Researcher: A tyrosine sits in a loop of the target, between an aspartate and a proline, and a nanobody is modelled against that patch. The target is the protein component of ribonuclease P from Taylorella: MLSNEESSFSKRVRLLNPSEFDQVFKKRMIKRGVFLTLHYSKNDFDYPRLGLVIAKKFFKKAVQRNAIKRILREEFRVRKLQLSSNDYVFRAHKALPPMTLTELKRITKTDVLDLFNRIERNDK

The starting nanobody is: QVQLVESGGGSAQPGGSLRLSCAVSGSTSSIYHAGWFRQAPGKQRELVARIFRRNGRTNYADSVKGRFTISRDNGWNTVYLQSNSLKPEDSAVYYCNVNTLSLDSDEAYTYWGQGTQVTVSS

The predicted pose of the binder on its target:
Amino acid sequence: MLSNEESSFSKRVRLLNPSEFDQVFKKRMIKRGVFLTLHYSKNDFDYPRLGLVIAKKFFKKAVQRNAIKRILREEFRVRKLQLSSNDYVFRAHKALPPMTLTELKRITKTDVLDLFNRIERNDK
Amino acid sequence: QVQLVESGGGSAQPGGSLRLSCAVSGSTSSIYHAGWFRQAPGKQRELVARIFRRNGRTNYADSVKGRFTISRDNGWNTVYLQSNSLKPEDSAVYYCNVNTLSLDSDEAYTYWGQGTQVTVSS
Repeated sequence: MLSNEESSFSKRVRLLNPSEFDQVFKKRMIKRGVFLTLHYSKNDFDYPRLGLVIAKKFFKKAVQRNAIKRILREEFRVRKLQLSSNDYVFRAHKALPPMTLTELKRITKTDVLDLFNRIERNDK
Repeated sequence: QVQLVESGGGSAQPGGSLRLSCAVSGSTSSIYHAGWFRQAPGKQRELVARIFRRNGRTNYADSVKGRFTISRDNGWNTVYLQSNSLKPEDSAVYYCNVNTLSLDSDEAYTYWGQGTQVTVSS
């Protein structure tokens, strides 16, 4: 049906291309957490998008990087209807001391929650 | 998954008013924002007004600010545009628009209605 195709189209709320990340980083709008930095900038898509940069140099094991990414995606997912129309990039800025995966998840969740709360205060 | 049907268009005299309605059927819980756009013959479609789920914030085109008011019911089942102090340059097809953010995936969707004609006498 032509009306259905004209009535809707889908987009993705993820940054994938290096140039998209570079555009966010150039704005130098940041909030710095324990090991995550949240970079953000207004976008032209009129909805929030998420980017993740969890470098191997800070987290050698894939299971660690995937656990961090999963938590970041989940916290974005549950909040996205309440976020401003920005591109949000979470970037690891340092390694953490050795710890269990359970403890890494707890620290990650605490860090991301604090970063989102600080963004909400500044948007008011 | 969301369908939009506009109503309330028609003819008006300069200085008159029209109330446009957008009936939203389907799942509304994932709506991020809704709005009204318009397109006059030979011109590009332009944003008229938008209302966000976040804090009920609104945006208006400069050309309608102070004259038009966007609103919605609590369930987002109807989105309204109260169009006061109408001018001939407000004549256009008005389209309802809804943007949704999937709660279970990375997808965002944009939905459009079929439009309703507004004609203001010159």

Numbering runs sequentially along each chain, with no antibody scheme. How should I read the results?

Modeller: As predictions: the structures and the effects on binding are all computed, and none has been measured. That tyrosine is the target's Y47. Every mutation is in the nanobody, and each variant is compared with the best design so far.

Researcher: Take Y32D, in CDR1. Y32 lies against target D46, Y47, P48 and L81, and hydrogen-bonds to S85 and the backbone of L83 and S85.

Modeller: It is a large predicted loss, with no reliable binding arrangement left. Aspartate probably cannot fill the ring's space or reach its partners, and it brings negative charge near D46.

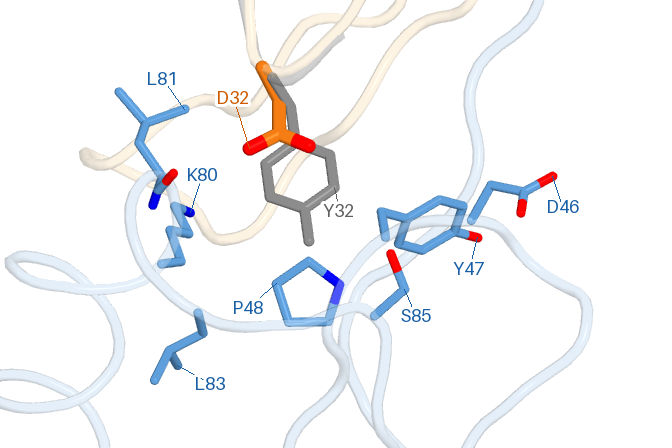
Y32D laid onto the earlier design's pose near target D46, Y47, P48, L81 and S85, with the old side chain gray, the new one orange and target residues blue. Each close-up shows one of several predicted models, with close polar atoms joined by dashes; the text goes by what most predictions agree on, which may be fewer bonds.

Researcher: What about A108S, in CDR3? A108 touches target Y47 and makes a backbone hydrogen bond with K11.

Modeller: Predicted binding is essentially unchanged. Serine keeps both contacts, though a few others drop away, including nanobody Y32's bond to the target's S85 side chain. The added hydroxyl seems to find no use.

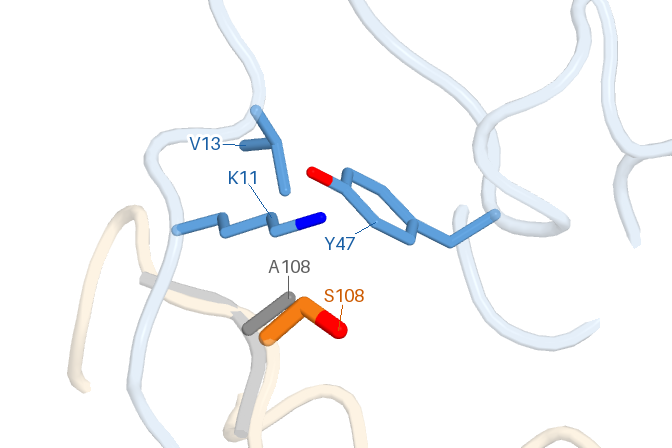
A108S with target K11, V13 and Y47.

Researcher: Y111L replaces a CDR3 ring that rests on target S8.

Modeller: The mutation is predicted to be tolerated. Leucine also rests on S8, so this contact apparently needs no ring. Nanobody Y32 loses a bond to target S85, and nanobody R53 leaves target L81, at no clear cost.

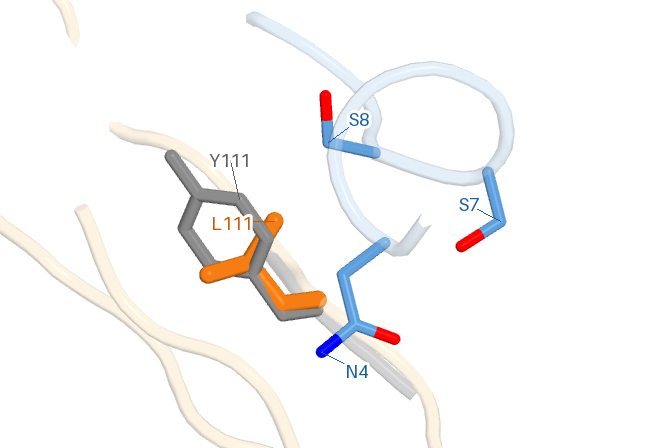
Y111L with target N4, S7 and S8.

Researcher: And S102T? This CDR3 serine hydrogen-bonds through its backbone to target K80.

Modeller: It is predicted to be severely damaging, and the complex can no longer be placed with confidence. The contacts don't explain why, since threonine has the same backbone. Its branched side chain may crowd or reshape the loop.

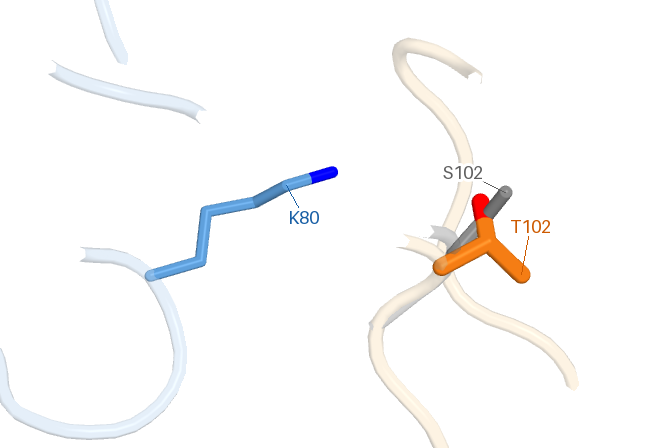
S102T with target K80.

Researcher: R50K changes a CDR2 arginine that forms a salt bridge with target D46.

Modeller: Predicted binding stays about level. Lysine makes the same bridge, suggesting that either positive side chain serves. R50 stays.

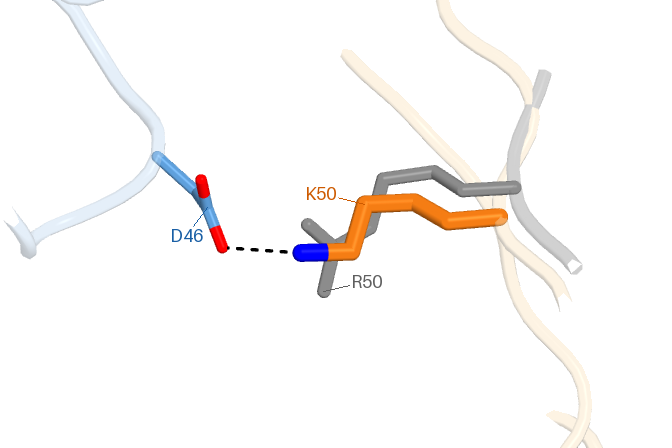
R50K with target D46.

Researcher: Suppose we combine Y32D/Y111V, replacing both the ring against target Y47, P48 and L81 and the ring on S8?

Modeller: That is a far poorer predicted binder, without a dependable pose. Y32D did as much alone, so this tells us little about valine at 111.

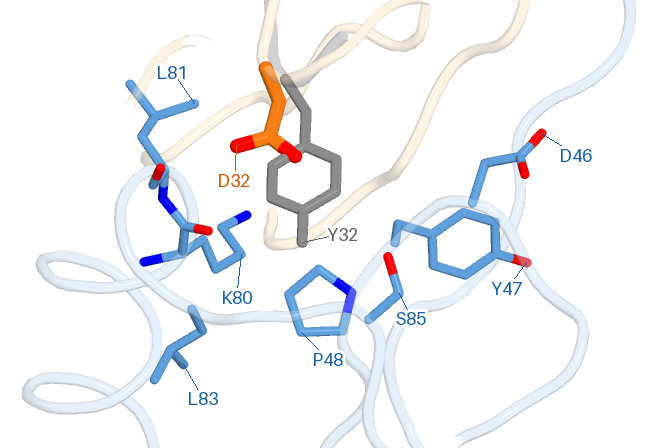
The Y32D mutation of this pair, with target D46, Y47, P48, L81 and S85.

Researcher: In CDR3, N99 only grazes target Y47. What does N99L do?

Modeller: It gives a predicted gain and becomes the best design so far. Leucine settles against Y47, and its nonpolar surface probably suits the ring better than a polar amide does. The gain comes even though nanobody Y32 and R53 lose touch with target D46 and L81, respectively.

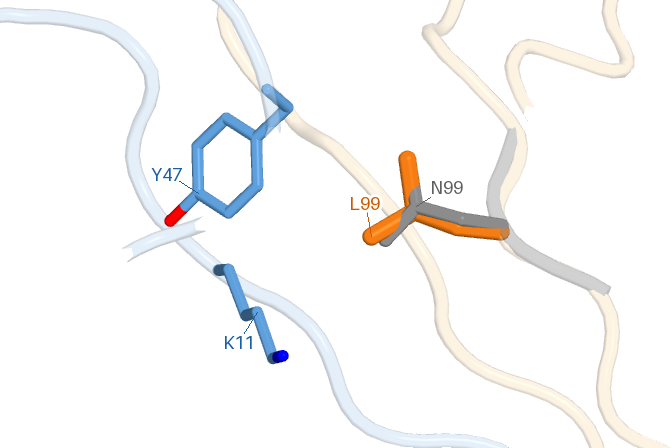
N99L with target K11 and Y47.

Researcher: With L99 in place, R50 both leans on target D46 and bridges to it. What happens with R50P?

Modeller: This is predicted to diminish binding. Proline makes no lasting contact with the target, although nanobody Y32 returns to D46. Since lysine was tolerated, the missing charge is a likely cause, but proline may also disturb the backbone.

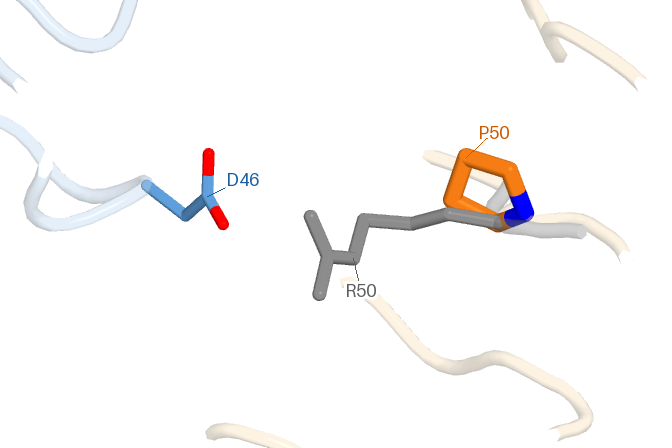
R50P with target D46.

Researcher: How about Y32L? The tyrosine still lies against target Y47, P48 and L81 and bonds to L83 and S85.

Modeller: Predicted binding is sharply reduced, and no convincing pose emerges. With aspartate and leucine both faring badly, I infer that this spot needs tyrosine's shape, its hydroxyl, or both. A nonpolar side chain alone seems insufficient.

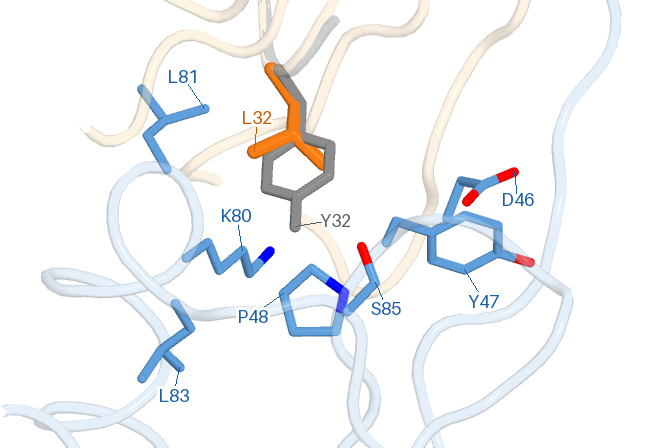
Y32L with target Y47, P48, L81, L83 and S85.

Researcher: Consider H33R/S105G. In CDR1, H33 touches target D46 and hydrogen-bonds to its backbone. In CDR3, S105 bonds through its own backbone to target K80.

Modeller: Together they make a better predicted binder, and both are carried forward. R33 forms a salt bridge with D46, and G105 keeps the bond to K80. Nanobody Y32 and F52 also meet D46, and nanobody D106 gains a bridge to target R12, while nanobody R54 loses its bond to target Q82. Charge pairing or a more flexible CDR3 could be responsible; neither mutation is seen alone.

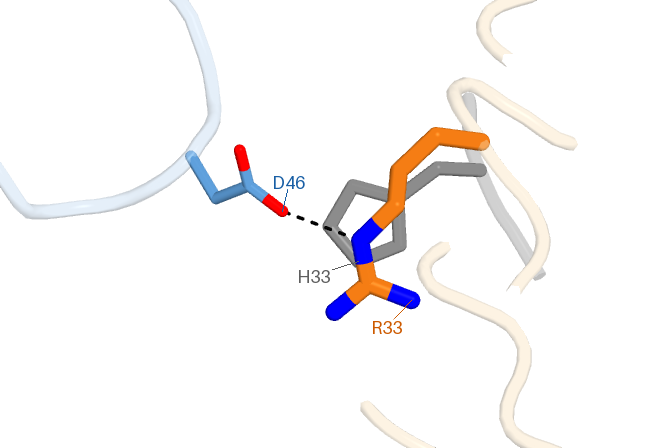
The H33R mutation of this pair, with target D46.

Researcher: F52, in CDR2, now lies against target D46. What about F52Y?

Modeller: Predicted binding is improved, so Y52 is kept. The ring stays against D46, and the new hydroxyl hydrogen-bonds to it, which likely suits a carboxylate better than a bare ring. Nanobody R33 also gains bonds to the backbone of target F45 and D46, while nanobody Y32 slips off D46.

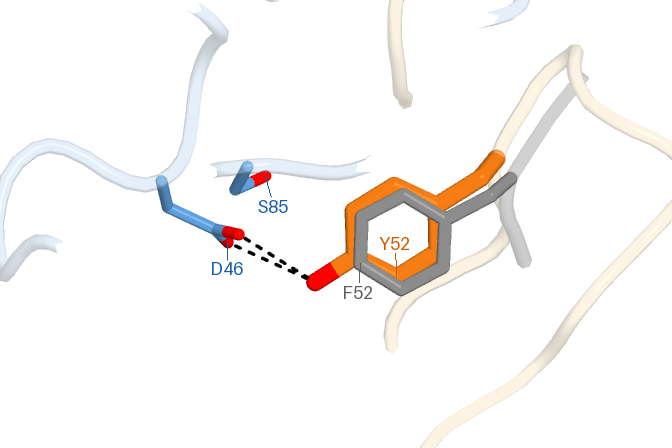
F52Y with target D46 and S85.

Researcher: Y109H changes a CDR3 residue that just brushes target F9 and S10.

Modeller: There is no clear predicted change. Histidine rests on S10, but that small contact seems to add little, and Y109 remains.

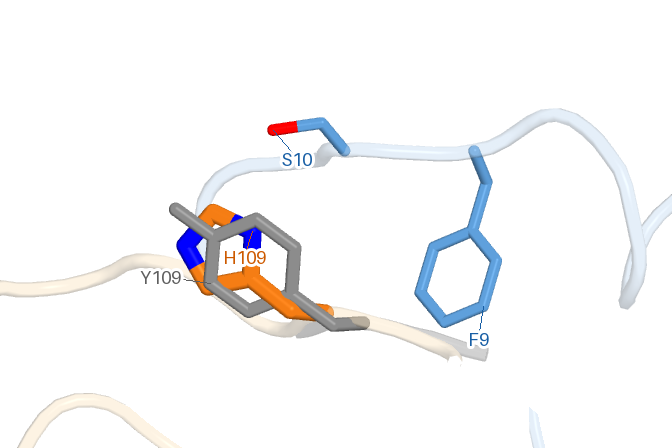
Y109H with target F9 and S10.

Researcher: In the best design so far, A108 touches only target Y47. What does A108V do?

Modeller: It is predicted to boost binding and joins the design. Valine contacts target K11, R12 and Y47 and restores the backbone bond with K11. Nanobody D106 also settles against R12, while nanobody R33 loses its bond to target F45. Valine probably fills space that alanine and serine leave open, though serine was assessed in an earlier design.

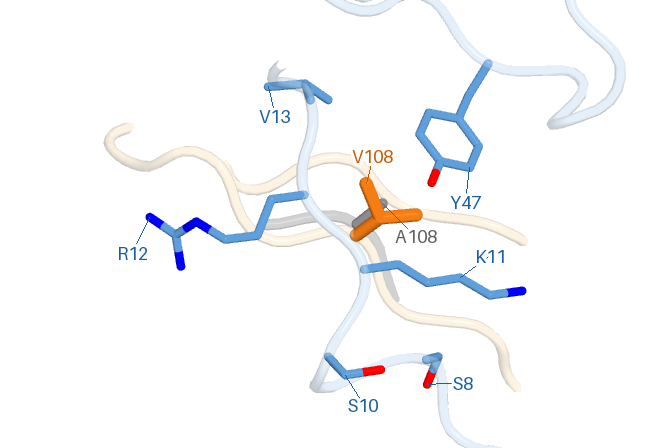
A108V with target K11, R12, V13 and Y47.

Researcher: R57, in CDR2, hydrogen-bonds to the backbone of the target's last residues, D123 and K124. And R57E?

Modeller: The charge reversal is predicted to be tolerated. Glutamate has no persistent target contact, so those bonds probably contribute little, perhaps because chain ends tend to be mobile.

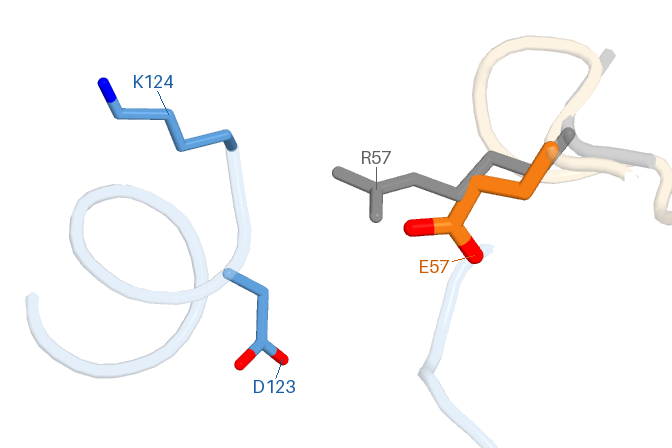
R57E with target D123 and K124.

Researcher: What if R57Y replaces that arginine and its bonds to the target's tail?

Modeller: Predicted binding hardly moves. Tyrosine bonds to the D123 backbone but not to K124. Positive, negative and aromatic side chains all seem acceptable here, and R57 stays.

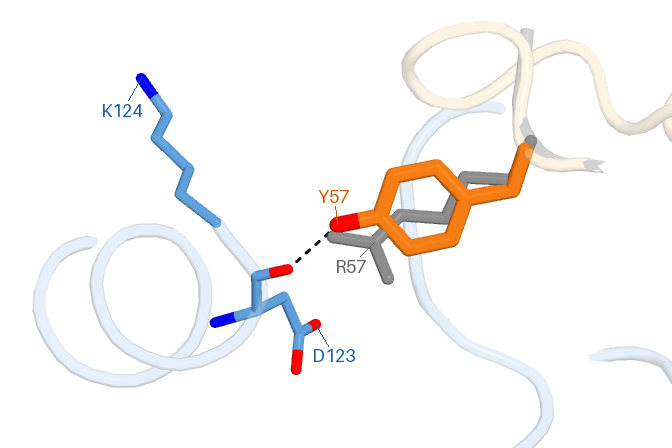
R57Y with target D123 and K124.

Researcher: By now Y111 has no consistent contact with the target. How does Y111K fare?

Modeller: It is neither a better nor a poorer predicted binder. Lysine finds no stable partner either, and nanobody L101 loses contact with target Y47 without evident cost. As with leucine, the result suggests a peripheral position.

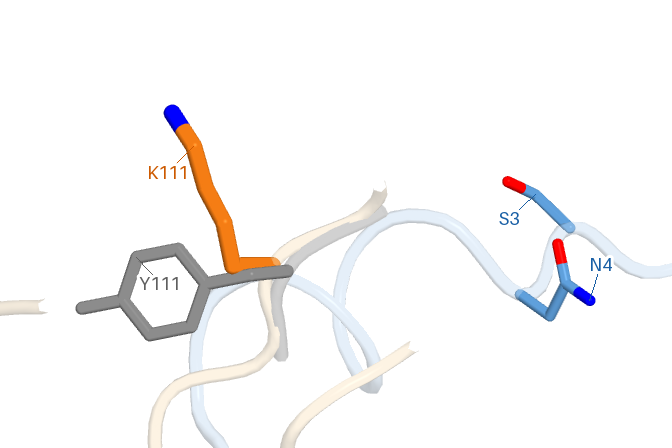
Y111K with target S3 and N4.

Researcher: D104N removes the charge from a CDR3 aspartate that forms a salt bridge with target R77.

Modeller: Predicted binding is about the same. Asparagine hydrogen-bonds to R77 instead, so a neutral polar partner appears sufficient. D104 is retained.

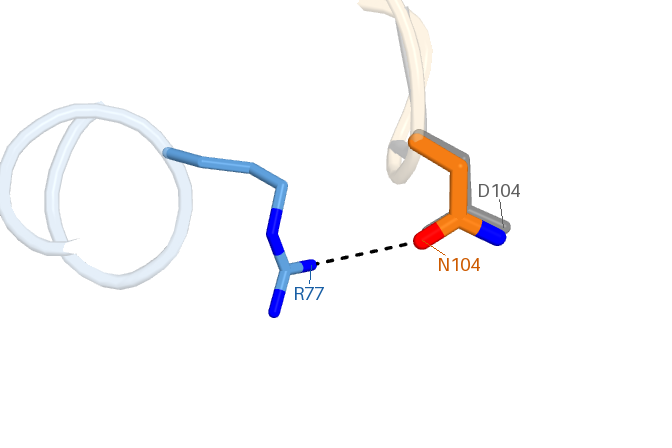
D104N with target R77.

Researcher: Which design comes out best overall?

Modeller: The one carrying H33R/F52Y/N99L/S105G/A108V. It is a far better predicted binder than the start, with a confidently modelled interface. Its sequence is: QVQLVESGGGSAQPGGSLRLSCAVSGSTSSIYRAGWFRQAPGKQRELVARIYRRNGRTNYADSVKGRFTISRDNGWNTVYLQSNSLKPEDSAVYYCNVLTLSLDGDEVYTYWGQGTQVTVSS

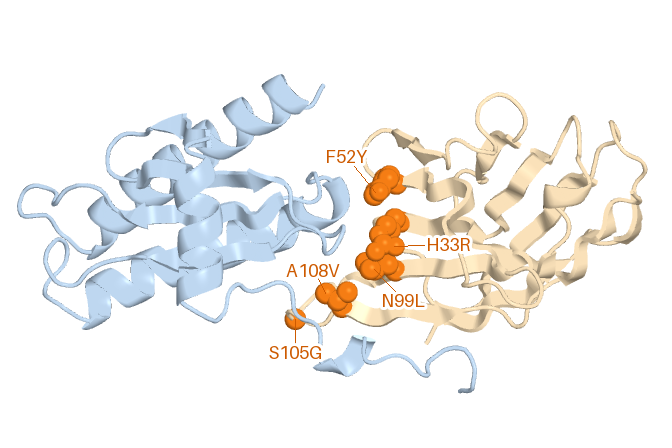
The final complex, with the target pale blue, the nanobody pale orange and the side chains that differ from the start as orange spheres.

Researcher: So what does this target want from a binder?

Modeller: The predictions favor nonpolar cover around the target's Y47, P48 and L81. The nanobody supplies it with Y32, which also hydrogen-bonds to target L83 and S85, together with leucine at 99, valine at 108 and the unvaried L101. Around target D46 they favor positive charge and hydrogen-bond donors: arginine or lysine at nanobody position 50, tyrosine at 52, and possibly arginine at 33, whose effect cannot be separated from that of glycine at 105.

The modelled CDR3 also makes backbone bonds to target K11, V13, R77 and K80, and its acidic D106 and E107 meet the target's R12, with D106 reaching R14 as well. Neither acidic residue is varied, so their importance is uncertain. Nanobody positions 57, 104, 109 and 111 accept the single substitutions tried. The predictions argue against proline at 50 and, most strongly, against threonine at 102 and aspartate or leucine in place of Y32.